Side-chain replacements in a nanobody designed against a histidine kinase

The target was a histidine kinase from Acetobacteraceae, possibly a single domain of it: MQINRRSASEASLVQDGRELLDLTAVEAGEAEFAQLLDRLEAWLAMAGGAPRIALAYREGLLGQVEADLPLQLLVVEEDPHDDPPLRLLRRSVPAGPAALEAMLAVTERRLQAQPGRAP

The starting binder was this nanobody, numbered sequentially rather than by an antibody scheme: ELQLVESGGGLVQAGGSLTVSCAASGFTFSDYTMGWSRQAPGKERELVAAISDLLILAYADTVKGRFTISRDNAKNTLYLQMNSLKPEDTAMYYCAASTRVEALLFAGEFDYWGQGTQVTVSG

The predicted pose of the binder on its target:
């Protein structure tokens, strides 16, 4: 199944060349409709699994973030030894299941290469 | 407690028109994706039409151009206007609700269901 985008306000759900559903934005803006379609396509691509998020921390800093669905990531950091001791990090994360898989593949190779990972 | 109550079903001749309604209570109606599904004897339940909280509409290809979904958020009521009815439209029609926009694509993504109202189209 895939979504075929016909215009800024119209799309179809298609399976095996057959249109199953017609989707129309009557009052939603073009950007809102496109974002909804991105979310629905990401959901279709997950093959019924739970949506995932992957975050990398390196040397105490938030690095790469990948997710199956588009999301707003809010990270609240509270450490009384920091100045300021309370911080809020905001990051818009687009849907990127392929990028998430690539991140996992790299990480799995690095895990297997670690000295303490031998059977 | 969330409740969905359908009404307006009945017997109608082919080519005729009928409106079914769904009265909703126990939740913030305007925040939900709402939809109509139908099930004919011996068939699986299928999505007929859905409408999101942002007024994005979905119609099954088989009803596009004949059926109109609408919502009245002030009355907590969902409607389905059915025109040019065919014997193939004979089914139990169910009102459904979800907080997830994925329900625009699949009846299985609705979390709450009414008891249904029967629509019978005779040739």

All structures and binding changes described here were computed, and none was measured.

The first design combined L54Y in the binder's CDR2 with E102F in CDR3. Leu54 had grazed target Ala28, while Glu102 had formed a salt bridge with target Arg39 and rested against Trp43. The pair was predicted to weaken binding. No reliable bound structure emerged, so the lost charge pair was only a possible cause. The starting nanobody remained the reference, the best design so far and the basis for the next.

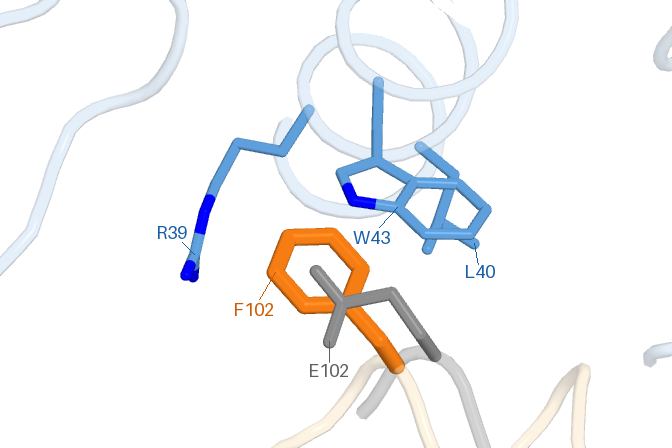
E102F beside target Arg39, Leu40 and Trp43, with the old side chain in gray, the new one in orange and target residues in blue. Each close-up shows one of several predicted models, with close polar atoms joined by dashes; a bond that most other predictions lack is treated as absent in the text.

L57F and A58L altered neighboring CDR2 positions. Leu57 had shared a backbone hydrogen bond with target Thr24 and touched Val26; Ala58 had only brushed target Asp22 and Leu23. This design was predicted to bind far worse and could not be placed with confidence. Extra bulk may have crowded the target strand, though neither replacement was tested alone.

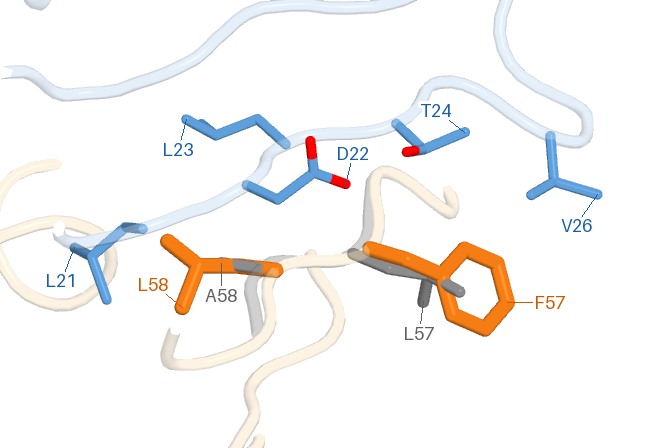
L57F and A58L with target Leu21 through Thr24 and Val26.

The next design paired I56K with L57Y. Binder Ile56 had nestled among target Ala25, Ala28, Phe33 and Leu36, next to the contacts of Leu57 with Thr24 and Val26. Predicted binding weakened sharply, and the bound arrangement was uncertain. Burying a charged lysine among nonpolar groups is costly, which offered a plausible explanation.

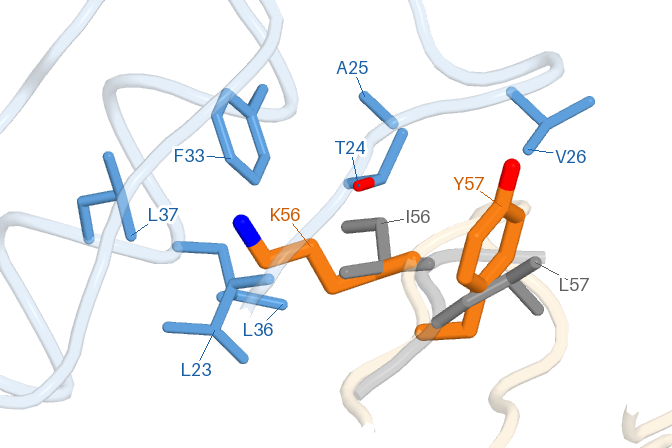
I56K and L57Y laid onto the earlier design's pose, near target Thr24, Ala25, Val26, Phe33 and Leu36.

D53N and A58T also lay in CDR2, where Asp53 had made no lasting contact and Ala58 had just reached target Asp22 and Leu23. Predicted binding was essentially unchanged, and the reference stood. Asn53 likewise found no steady partner, while Thr58 settled against target Leu23. Position 58 apparently had room for a modestly larger side chain.

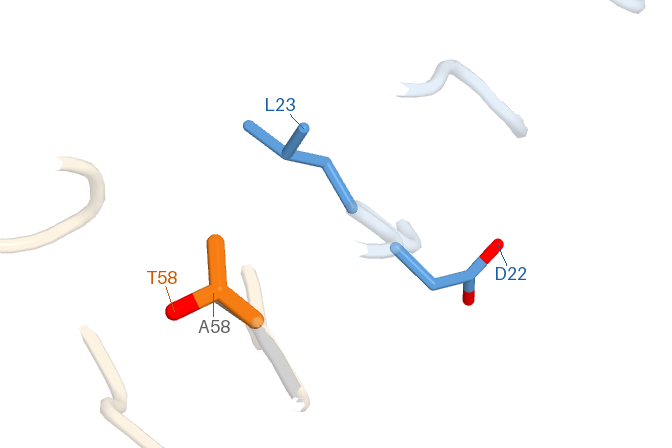
A58T next to target Asp22 and Leu23.

L55G and Y59R were made together in CDR2. Leu55 had leaned on target Glu27, and Tyr59 had shared a backbone hydrogen bond with target Asp22. The modelled interface improved, and this design became the reference. Gly55 formed backbone hydrogen bonds with target Val26 and Glu27, and binder Leu54 gained one with Ala28. Arg59 kept the bond to Asp22 and added a salt bridge. Glycine's flexibility probably let the two backbones approach more closely, although this design did not separate the two contributions.

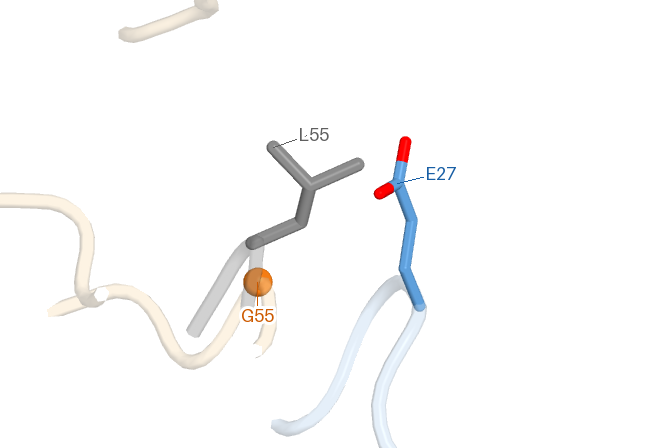
L55G beside target Glu27.

R59K exchanged the arginine that held target Asp22, through both backbone and charge, for another basic residue. The design was predicted to bind about as well as the reference and was not adopted. Lys59 retained the backbone bond without the salt bridge, suggesting that the charge pair mattered little.

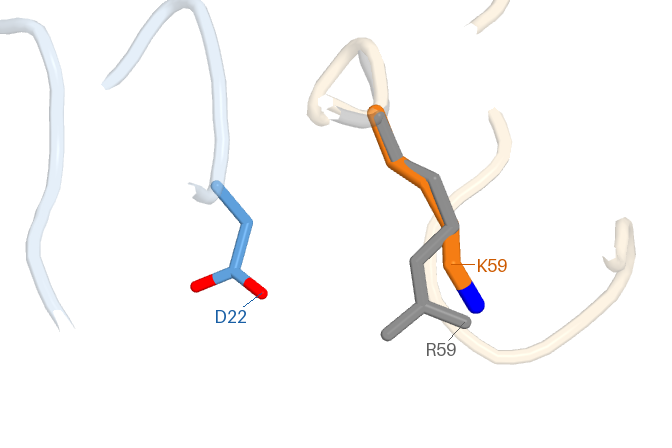
R59K beside target Asp22.

G55R in CDR2 was combined with L104F in CDR3. Gly55 had bonded to the backbone of target Val26 and Glu27, and Leu104 had lightly touched target Leu21 and Leu36. The modelled interface deteriorated. Arg55 made a salt bridge with Glu27 but lost the backbone bonds, and Phe104 pressed against target Leu23 and Leu36. Binder Val101 reached target Leu40, but binder Leu105, Phe106 and Glu109 parted from Leu23, Leu44 and Trp43, respectively. The new contacts seemingly did not repay those displaced.

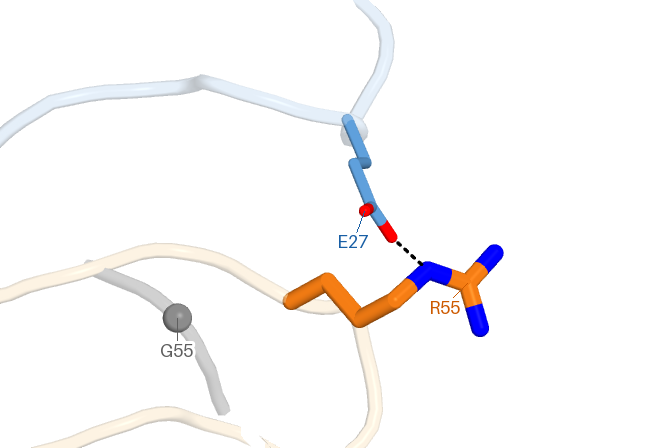
G55R beside target Glu27.

Another design carried I56L in CDR2 and E109V in CDR3. Ile56 had fitted against target Ala28, Phe33 and Leu36, and Glu109 against target Trp43. It was predicted to bind more weakly. Leu56 lost Ala28, while Val109 still touched Trp43. Binder Leu54 gained target Leu36, and binder Leu105 traded Leu13 for Trp43. Isoleucine's branching may have suited its site better, but the valine could also have contributed.

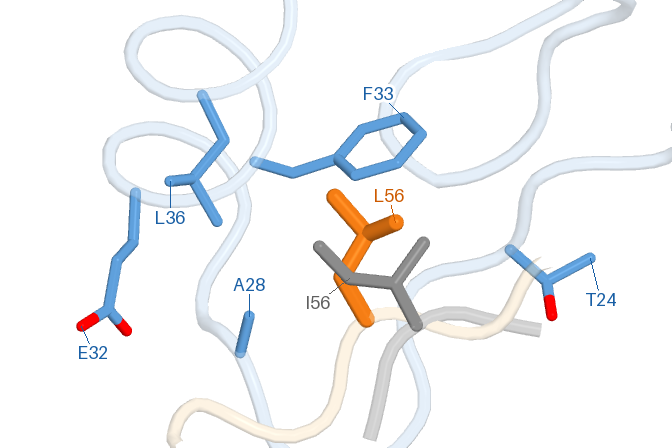
I56L among target Thr24, Ala28, Glu32, Phe33 and Leu36.

L105M changed a single CDR3 residue, which had sat between the target's strands (Leu13, Leu23) and helix (Leu40, Leu44). The replacement was predicted to weaken binding. Met105 gave up Leu23, kept the other partners and reached target Trp43. Methionine is also hydrophobic, so the likely difference lay in shape and in the cost of ordering a more flexible chain.

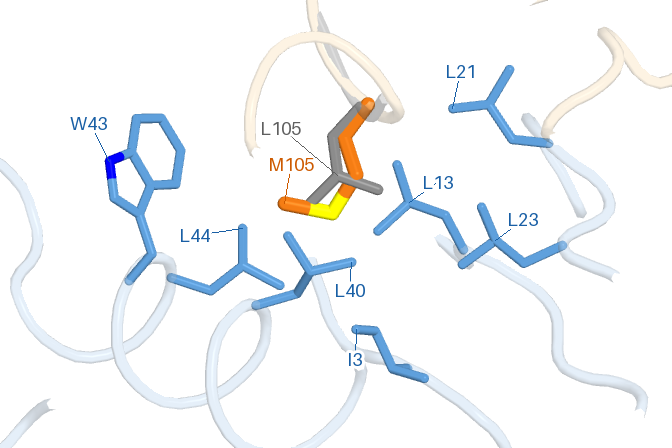
L105M surrounded by target Leu13, Leu23, Leu40, Trp43 and Leu44.

L57P came with E102S. Binder Leu57 had bonded to the backbone of target Thr24 and touched Val26, and binder Glu102 had engaged Arg39 and Trp43. The result was predicted to bind much more weakly, with no dependable model of the complex. Proline lacks an amide hydrogen and could have disrupted the backbone pairing, while serine could not supply a salt bridge.

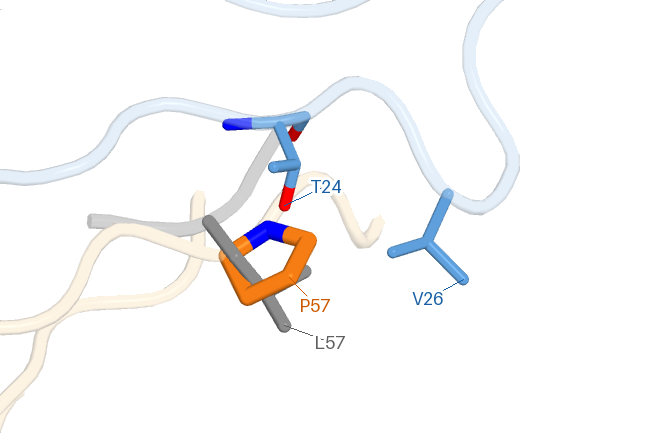
L57P superimposed on the earlier design's pose, with target Thr24 and Val26.

L105Q and E109H both fell in CDR3. Leu105 had contacted target Leu13, Leu23, Leu40 and Leu44, and Glu109 had lain against target Trp43. Together the replacements were predicted to weaken binding greatly. New contacts could not be assigned reliably, but a polar glutamine among leucines would probably have shed water without finding hydrogen-bond partners.

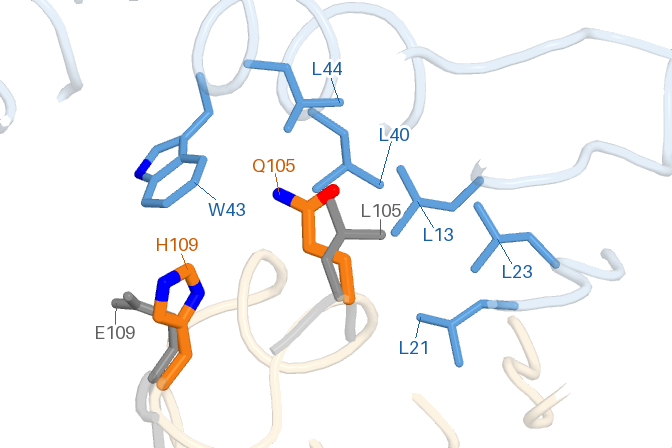
L105Q and E109H with target Leu13, Leu21, Leu23, Leu40, Trp43 and Leu44.

R59D reversed the charge facing target Asp22, and the accompanying L105W enlarged the residue lodged among the target's leucines. Predicted binding stayed about level, so the reference was kept. Asp59 preserved the backbone bond but not the salt bridge. Trp105 lay along the target helix at Leu36, Arg39, Leu40 and Trp43. Binder Ala58 took over target Leu21 from framework Leu47, and binder Phe106 lost Met1 and Leu44. The large ring may have compensated by covering a different surface.

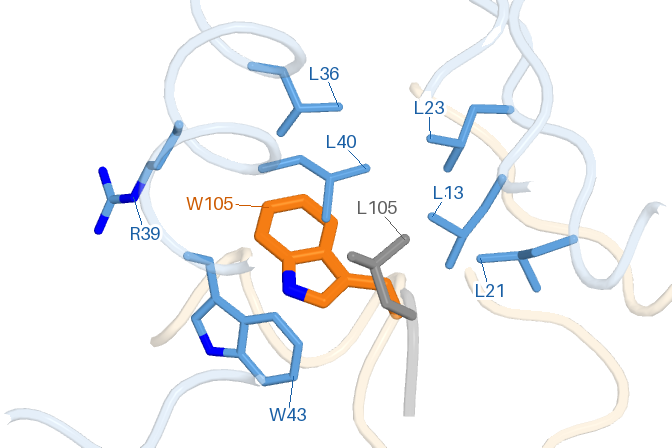
L105W near target Leu13, Leu23, Leu36, Arg39, Leu40 and Trp43.

R59Y restored the original tyrosine, alongside E109A. Arg59 had paired with target Asp22, and Glu109 had touched target Trp43. This combination was predicted to bind worse. Tyr59 kept only the backbone bond, and Ala109 had no steady partner. Elsewhere, binder Ala58 and Val101 gained target Leu23 and Leu40, respectively, and binder Glu102 hydrogen-bonded to Trp43. Given the tolerance of position 59, lost packing at 109 seemed the likelier cause.

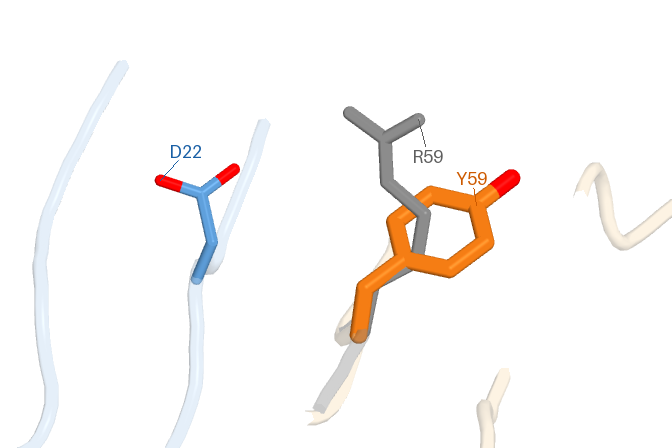
R59Y beside target Asp22.

R59Y was then paired with V101P in CDR3. Arg59 had held target Asp22, and Val101 had rested on target Leu36 and Arg39. The modelled interface held roughly steady, and neither replacement was carried forward. Tyr59 again lacked the salt bridge, Pro101 kept the valine's partners, and binder Leu105 shifted from target Leu13 to Trp43. This supported the inference that E109A had hurt the preceding design.

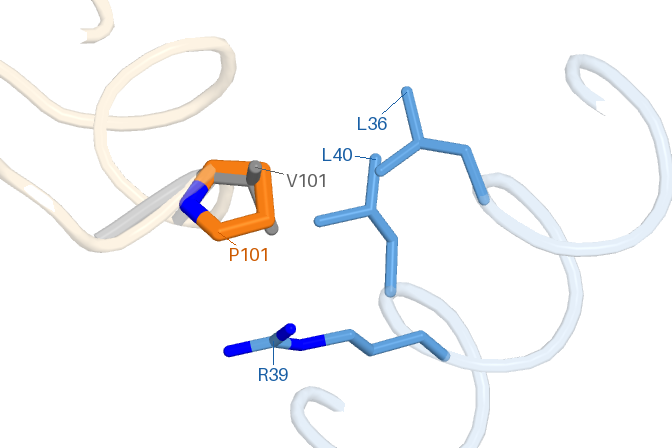
V101P against target Leu36, Arg39 and Leu40.

L57Y was next made alone, at the leucine that bonded to target Thr24 and touched Val26. The design was predicted to bind more tightly and became the reference. Tyr57 kept both interactions and also reached target Glu27, adding packing and a hydrogen bond. Its ring and hydroxyl appeared well matched to adjacent nonpolar and acidic residues. In hindsight, lysine was the more probable liability when I56K accompanied L57Y.

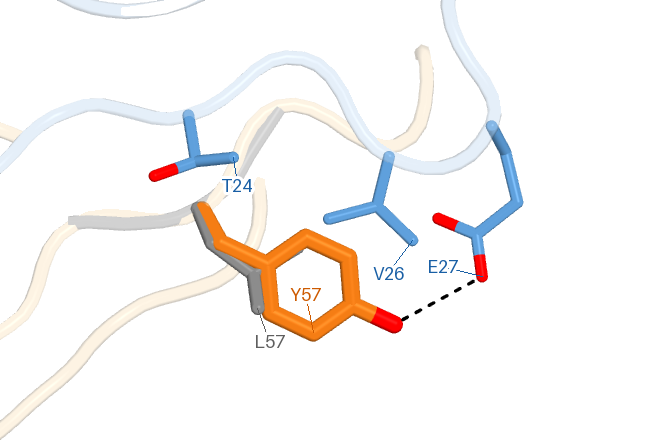
L57Y with target Thr24, Val26 and Glu27.

T33V in CDR1 was joined by R59L. Binder Thr33 had made no stable contact, and in the current reference Arg59 had held target Asp22 through its backbone alone. The pair was predicted to strengthen binding, and both were carried forward. Leu59 kept that bond, Val33 still had no steady partner, and binder Val101 gained target Leu40. These contacts did not clearly explain the gain or show which replacement produced it.

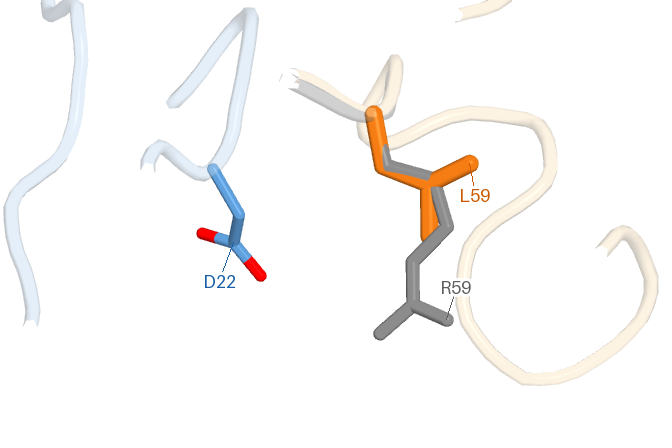
R59L beside target Asp22.

E102F and L104M altered CDR3, where Glu102 now touched only target Trp43 and Leu104 lay against target Leu36. The modelled interface deteriorated. Phe102 stayed on Trp43, but Met104 left Leu36 and merely skimmed target Leu21. Either the looser packing or the removal of an acidic group near target Arg39 could have been responsible.

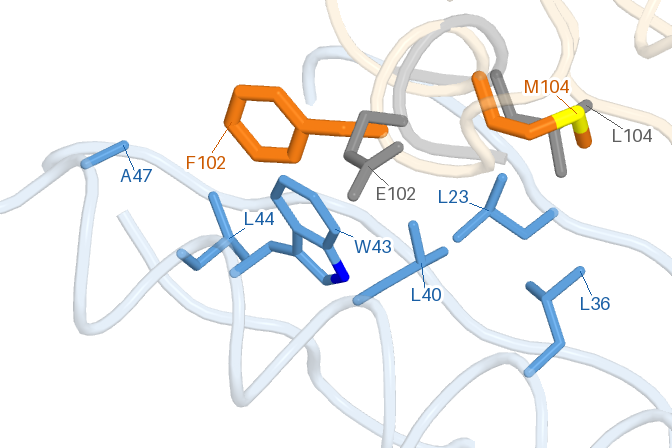
E102F and L104M with target Leu23, Leu36, Leu40, Trp43 and Leu44.

G55S and Y57L changed the CDR2 residues facing target Val26 and Glu27. Gly55 had bonded to the backbone of both, and Tyr57 had touched both while hydrogen-bonding to Glu27 and Thr24. The design was predicted to bind worse. Ser55 kept the Val26 bond but only touched Glu27, Leu57 lost Glu27 altogether, and binder Leu54 lost its bond to target Ala28. Both replacements plausibly loosened the hold on this loop.

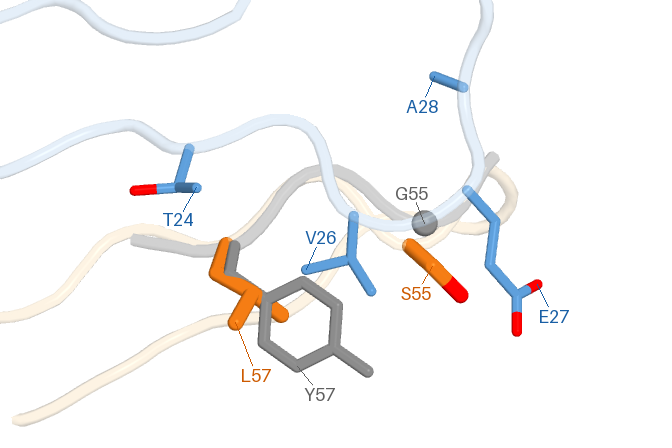
G55S and Y57L with target Thr24, Val26, Glu27 and Ala28.

The best design overall carried T33V, L55G, L57Y and Y59L relative to the start. It was predicted to bind far better than the starting nanobody, with a confidently modelled interface.

Its sequence was: ELQLVESGGGLVQAGGSLTVSCAASGFTFSDYVMGWSRQAPGKERELVAAISDLGIYALADTVKGRFTISRDNAKNTLYLQMNSLKPEDTAMYYCAASTRVEALLFAGEFDYWGQGTQVTVSG

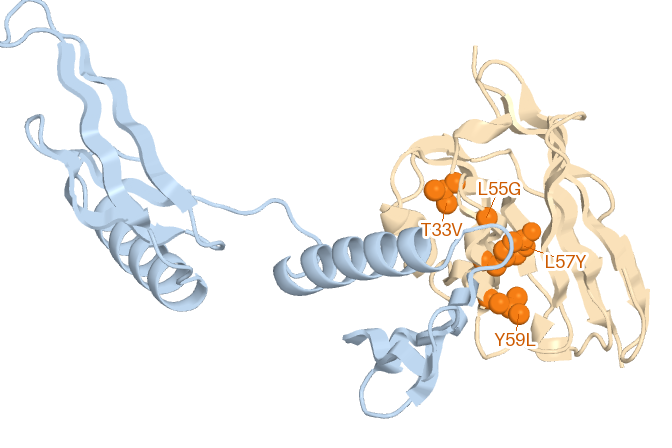
The whole final complex, with the target in pale blue, the binder in pale orange and side chains that differ from the start as orange spheres.

The predictions favored a binder whose backbone followed the target's strand and loop from Leu20 to Ala28, hydrogen-bonding through binder positions 54, 55, 57, 59 and 61. The preferred residues were glycine at 55 for a close approach, isoleucine at 56 against target Phe33 and Leu36, and tyrosine at 57 to reach target Glu27. Position 59 accepted varied side chains, probably because its backbone did the work.

In CDR3, the predictions favored hydrophobic Val101, Leu104, Leu105 and Phe106 over the target's leucine-rich surface, with Glu102 and Glu109 against target Trp43. They disfavored methionine at 105. With less certainty, because these came in pairs, they also argued against charge at 56, proline at 57, bulk at 58, phenylalanine at 102, glutamine at 105, alanine at 109 and giving up the glycine at 55.